Antibody Fv variants against a metal-binding protein from Haloarchaeobius

Target, the Haloarchaeobius metal-binding protein: MRKQELLHVHQLLNLVRRDMETGESVPPDAFAAYDTLGVSPNACNRNKRDHEAAIHRLLAGIETAIEARTEDEPTDPPLVH

Starting Fv, each chain numbered sequentially: VH: QVQLQESGPGLVKPSETLSLTCTVSGFSVSTSSLHWVRQAPGKGLEWLGVILLLRITLYNTPFTSRLTISVDTSKNQFSLKLSSVTAADTAVYYCARERGNLLDHWGQGTLVTVSS VL: EIVLTQSPDFQSVTPKEKVTITCRASQSVSSDLHWYQQKPDQSPKLLIKHASTLQSGIPSRFSGSGSGTDFTLTINSLEAEDAATYYCQQNQYFPFTFGQGTKLEIK

Every structure and every effect on binding described here is a computed prediction, not a measurement.

1. Heavy leucine 53 to isoleucine, light aspartate 32 to leucine, light glutamine 92 to alanine and light tyrosine 93 to tryptophan together reduce predicted binding sharply, so the starting Fv remains the current lead. Light Leu32 cannot keep the aspartate's salt bridge to target Arg57, and light Trp93 adds bulk where tyrosine lies against target Arg49 and Ala53. The mutant cannot be placed reliably, which leaves the cause open.

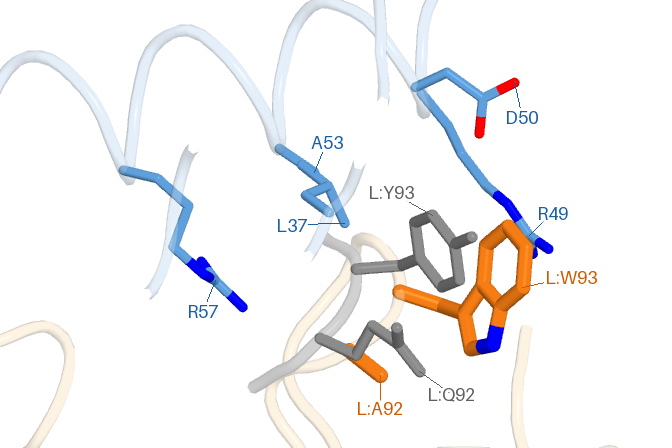
Light tyrosine 93 to tryptophan and glutamine 92 to alanine, overlaid on the earlier pose near target Arg49, Ala53 and Arg57, with old side chains gray, new ones orange and target residues blue. Each close-up shows one of several predicted models, with close polar atoms joined by dashes; the text counts only contacts that most of the models share.

2. Heavy leucine 54 to histidine makes the modelled interaction weaker and is dropped. The leucine rests against target Leu59, whereas histidine finds no lasting partner. Heavy Asn101 gains contact with target Arg57, but this apparently does not offset losing a hydrophobic pairing.

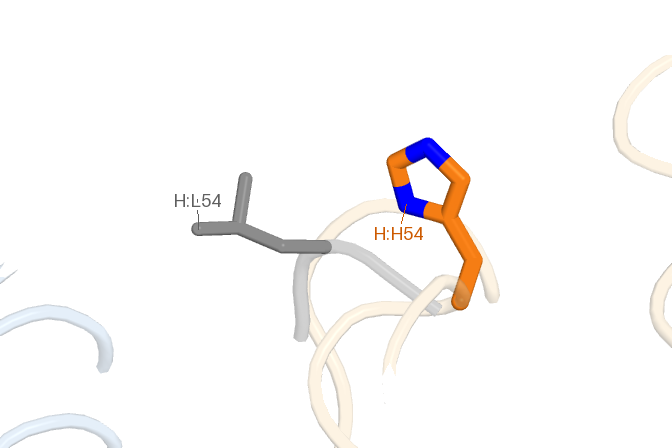
Heavy leucine 54 to histidine, with the old binder overlaid on the new pose and no target residue near enough to draw.

3. With heavy leucine 52 to asparagine, predicted binding is essentially unchanged, and the current lead stays. Asparagine still meets target Leu59 and adds a hydrogen bond to target His56. The pose shifts, bringing heavy Val50 and Ile56 against the target while heavy Leu53, Arg99 and Asn101 lose some packing. Gains and losses seem to cancel.

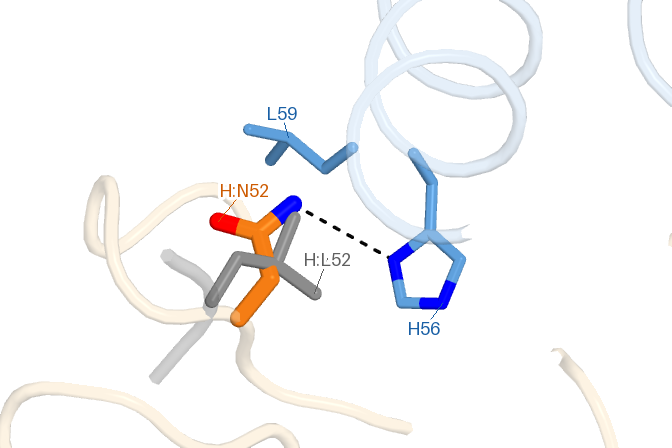
Heavy leucine 52 to asparagine, beside target His56 and Leu59.

4. Heavy serine 33 to threonine comes out about level in the prediction and is not kept. Serine only grazes target Glu63, while threonine forms a backbone hydrogen bond with it, to no evident benefit.

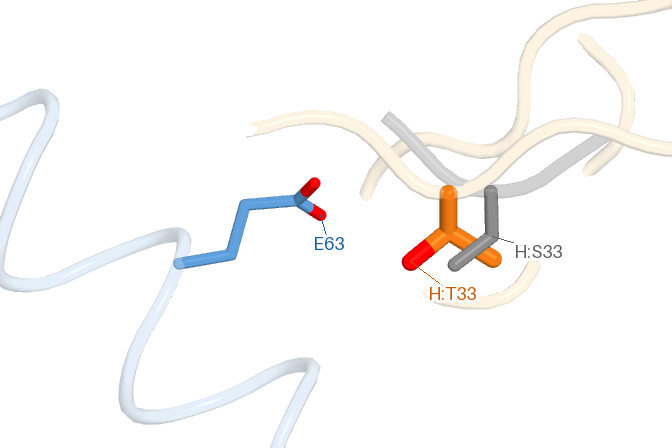
Heavy serine 33 to threonine, beside target Glu63.

5. The mutant combining heavy isoleucine 56 to phenylalanine, heavy glutamate 98 to leucine, light glutamine 92 to aspartate and light tyrosine 93 to tryptophan falls far behind in the prediction and is set aside. Leucine cannot reproduce the hydrogen bond from heavy Glu98 to target His56, and the larger rings may crowd the interface. Without a dependable pose, both explanations are conjecture.

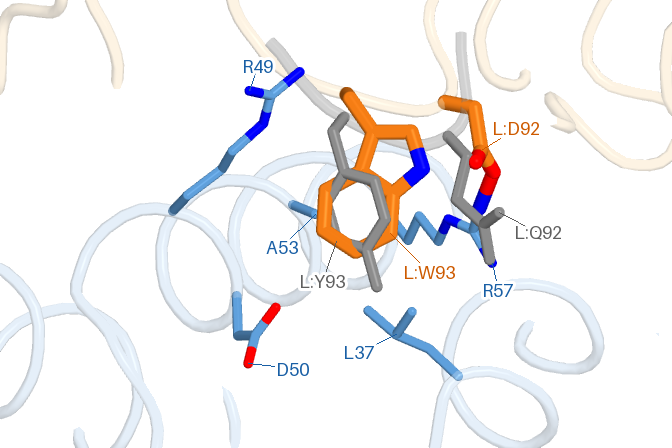
Light tyrosine 93 to tryptophan and glutamine 92 to aspartate, near target Arg49, Asp50, Ala53 and Arg57.

6. Heavy leucine 53 to isoleucine, now alone, leaves predicted binding about the same, so leucine stays. Both isomers lie against target Leu59 and Glu63. This tolerance suggests that the first mutant suffers from its light-chain swaps or from the combination.

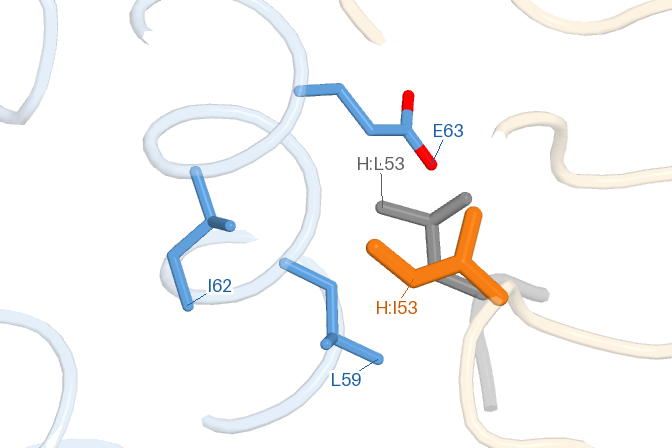
Heavy leucine 53 to isoleucine, among target Leu59, Ile62 and Glu63.

7. Light glutamine 92 to tryptophan leaves the modelled interaction much as it is and is not adopted. Glutamine only brushes the target. Tryptophan reaches target Leu37 and makes a backbone hydrogen bond with target Arg57, while light Tyr93 gains a hydrogen bond to target Asp50. The contacts do not explain why these additions bring no advantage.

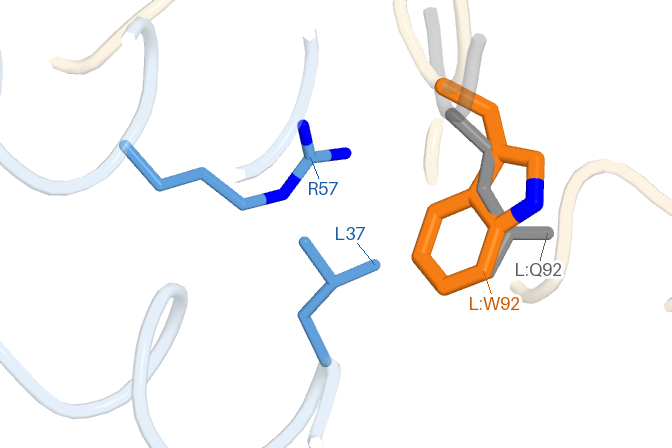
Light glutamine 92 to tryptophan, beside target Leu37 and Arg57.

8. Heavy arginine 99 to asparagine reduces predicted binding, and arginine is retained. Its long, positive side chain forms salt bridges with target Glu63 and Glu67, one helical turn apart. Short, neutral asparagine scarcely reaches the latter, so lost charge pairing is the likely cost.

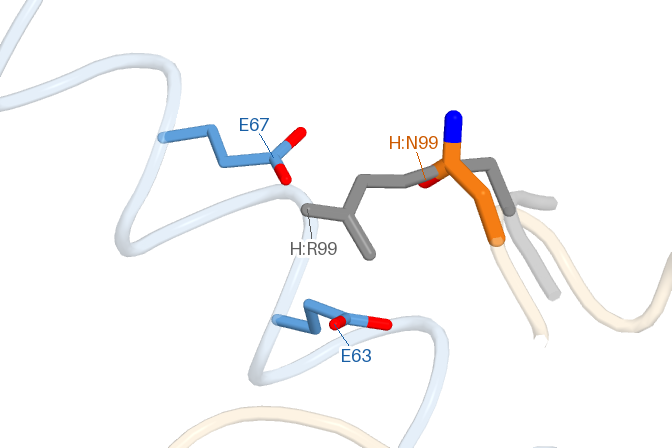
Heavy arginine 99 to asparagine, facing target Glu63 and Glu67.

9. With heavy asparagine 101 to leucine, the modelled interaction gets much stronger, and this mutant becomes the current lead. Asparagine contacts only target His56, whereas leucine spans target His56, Arg57 and Ala60. A histidine ring, an arginine's carbon stem and an alanine methyl can form a largely nonpolar surface, which probably suits leucine better than a similarly sized amide that must shed water to be buried.

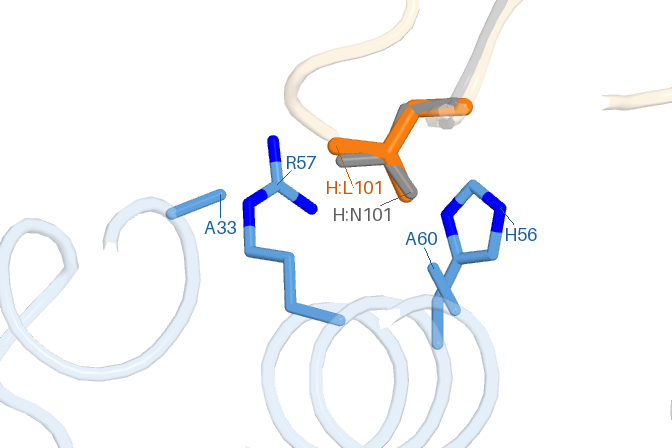
Heavy asparagine 101 to leucine, among target Ala33, His56, Arg57 and Ala60.

10. Heavy leucine 58 to phenylalanine improves predicted binding and joins heavy Leu101 in the current lead. Either side chain sits against target Glu52. Elsewhere, heavy Thr31 meets target Ile66 and heavy Ser33 gains a backbone hydrogen bond with target Glu63, while heavy Leu53 leaves target Leu59. The ring may help by subtly reseating the heavy-chain loops.

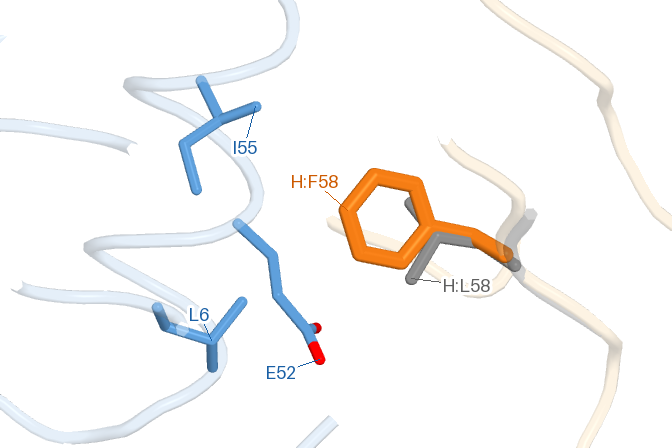
Heavy leucine 58 to phenylalanine, near target Leu6, Glu52 and Ile55.

11. Heavy leucine 52 to threonine, light aspartate 32 to serine, light phenylalanine 94 to methionine and light phenylalanine 96 to glutamate come out behind in the prediction, and none is kept. Target His56 loses packing from heavy position 52 and light position 96, and light Met94 misses target Glu52. At light position 32, a hydrogen bond replaces the salt bridge to target Arg57. Thinner cover around the histidine is plausibly involved, though no swap is isolated.

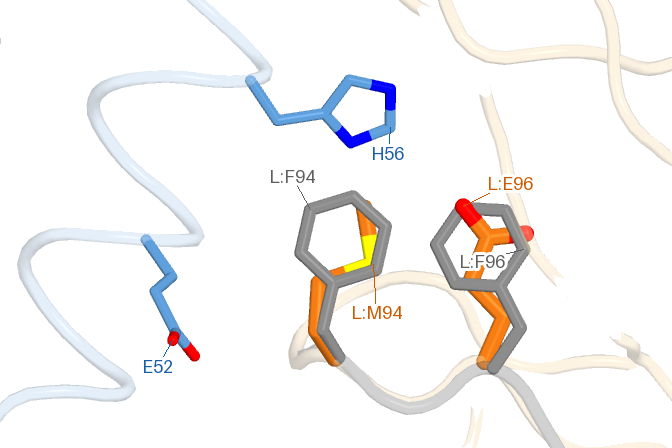
Light phenylalanine 94 to methionine and phenylalanine 96 to glutamate, beside target Glu52 and His56.

12. Heavy leucine 54 to phenylalanine, heavy glycine 100 to aspartate, light aspartate 32 to phenylalanine and light phenylalanine 96 to leucine come out ahead in the prediction, and all enter the current lead. Heavy Phe54 keeps the contact with target Leu59 and extends to target Leu13. Light Phe32 trades the salt bridge for packing against target Ala33 and Arg57, and light Gln92 now hydrogen-bonds that arginine by side chain instead of backbone. Light Leu96 loses touch with target His56, and heavy position 100 has no stable partner before or after. The new rings probably outweigh the losses, but the credit belongs to the set.

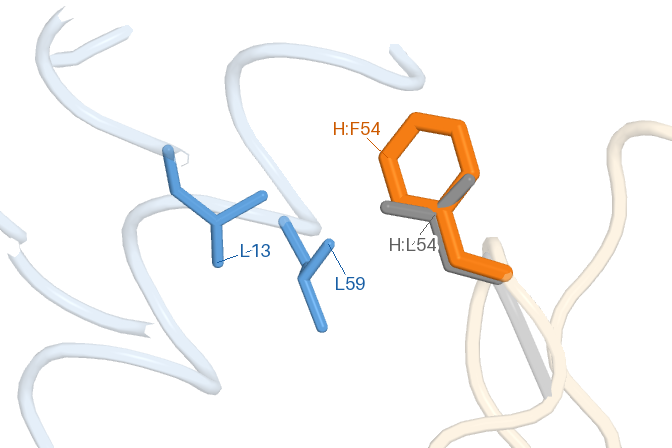
Heavy leucine 54 to phenylalanine, beside target Leu13 and Leu59.

13. With heavy serine 32 to alanine, heavy leucine 52 to histidine, heavy glutamate 98 to lysine and light tyrosine 93 to isoleucine, the modelled interaction gets far weaker, and the current lead stands. Heavy Lys98 turns a like-charge pairing with target Glu63 into a salt bridge, but heavy Arg99 loses its own bridge there. The hydrogen bond to target His56 passes from heavy position 98 to heavy His52. Light Ile93 gives up the tyrosine's contacts with target Arg49 and Asp50, and light Gln27 also releases that arginine. These losses seem to outweigh any relief of repulsion.

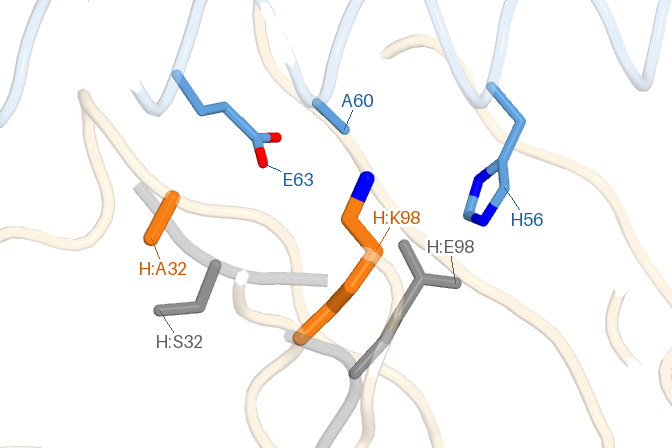
Heavy glutamate 98 to lysine and serine 32 to alanine, near target His56, Ala60 and Glu63.

14. Heavy serine 33 to lysine, heavy leucine 53 to phenylalanine, heavy leucine 101 to tyrosine and light phenylalanine 94 to tyrosine reduce predicted binding and are discarded. Heavy Lys33 forms a salt bridge with target Glu63 in place of a backbone hydrogen bond, heavy Phe53 adds target Leu59, and both tyrosines keep their predecessors' partners. However, heavy Leu52 parts from target His56, and heavy Ile56 from target Leu59. Larger side chains may displace their neighbours, although the contacts give no clear cause.

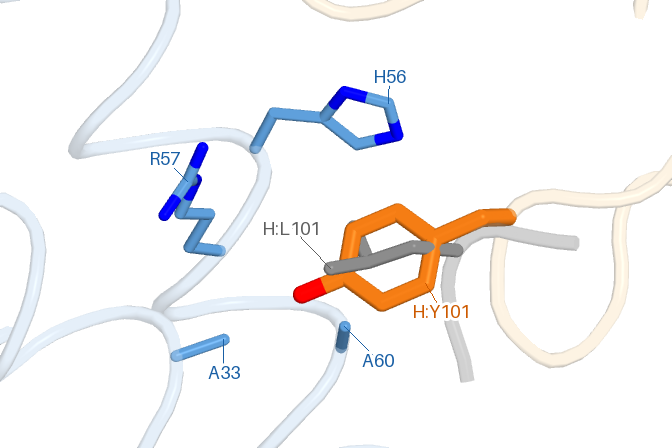
Heavy leucine 101 to tyrosine, among target Ala33, His56, Arg57 and Ala60.

15. Combining heavy glutamate 98 to serine, heavy leucine 101 to histidine, light tyrosine 93 to tryptophan and light phenylalanine 94 to tyrosine greatly reduces predicted binding, leaving the current lead in place. Heavy Ser98 no longer holds target His56, though heavy His101 supplies a hydrogen bond to it. Light Trp93 lacks the tyrosine's bond to target Asp50, and heavy Arg99 loses its bridge to target Glu63. These broken links may contribute, as may a polar ring in the leucine's site.

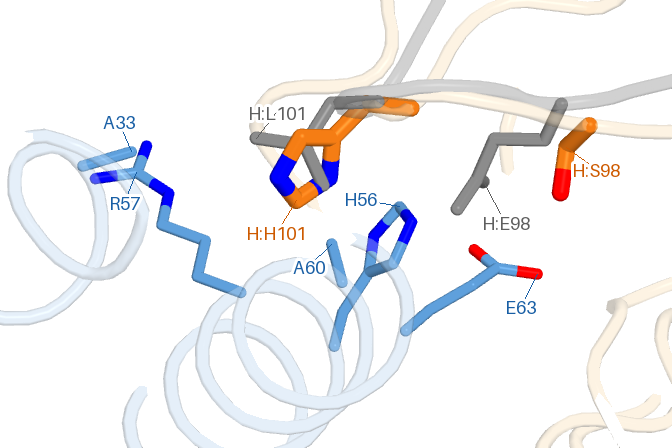
Heavy leucine 101 to histidine and glutamate 98 to serine, near target His56, Arg57, Ala60 and Glu63.

16. Heavy serine 32 to alanine, heavy phenylalanine 54 to threonine, light tyrosine 93 to threonine and light phenylalanine 94 to tryptophan put the mutant far behind in the prediction, and it is not carried forward. The threonines remove rings that cover target Leu13 and Leu59 on one side and target Arg49 and Ala53 on the other. That loss is a likely cause, but no trustworthy pose emerges to support it.

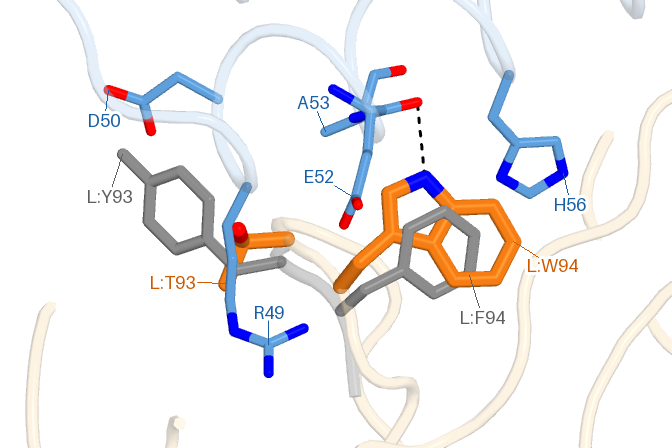
Light phenylalanine 94 to tryptophan and tyrosine 93 to threonine, near target Arg49, Glu52, Ala53 and His56.

The best design overall is mutant 12, far ahead of the start in predicted binding and with a confidently modelled interface. It carries heavy Phe54, Phe58, Asp100 and Leu101, and light Phe32 and Leu96.

Its sequence: VH: QVQLQESGPGLVKPSETLSLTCTVSGFSVSTSSLHWVRQAPGKGLEWLGVILLFRITFYNTPFTSRLTISVDTSKNQFSLKLSSVTAADTAVYYCARERDLLLDHWGQGTLVTVSS VL: EIVLTQSPDFQSVTPKEKVTITCRASQSVSSFLHWYQQKPDQSPKLLIKHASTLQSGIPSRFSGSGSGTDFTLTINSLEAEDAATYYCQQNQYFPLTFGQGTKLEIK

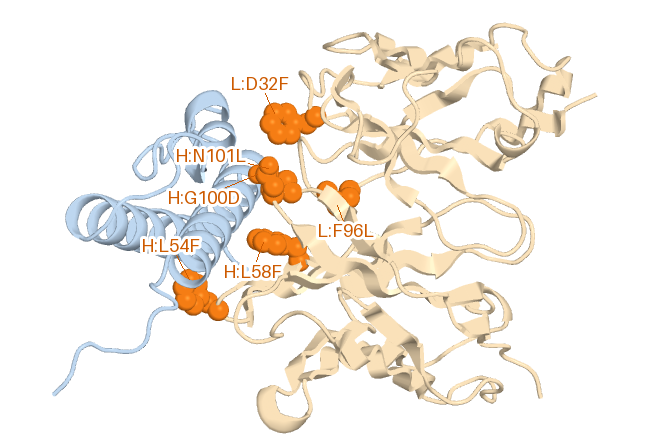
The whole final complex, with the target pale blue, the binder pale orange and side chains that differ from the start as orange spheres.

The predictions favor nonpolar cover along the target helix from Arg49 to Glu67, supported by a few polar links. The clearest preference is for leucine at heavy position 101, over target His56, Arg57 and Ala60, followed by phenylalanine at heavy position 58, against target Glu52 and Ile55. Heavy position 54 appears to need a hydrophobic side chain for target Leu59, and heavy position 99 a long cation for target Glu63 and Glu67.

Combined swaps give less direct support for heavy Glu98 bonded to target His56, light Phe32 against target Arg57, light Tyr93 at target Arg49 and Asp50, and light Phe94 beside target Glu52 and His56.

The predictions argue against polar replacements at heavy positions 54 and 101, removing the charge of heavy Arg99, and changing heavy Glu98 and light Tyr93 together. An extra hydrogen bond or salt bridge is not, by itself, a reason to expect stronger binding.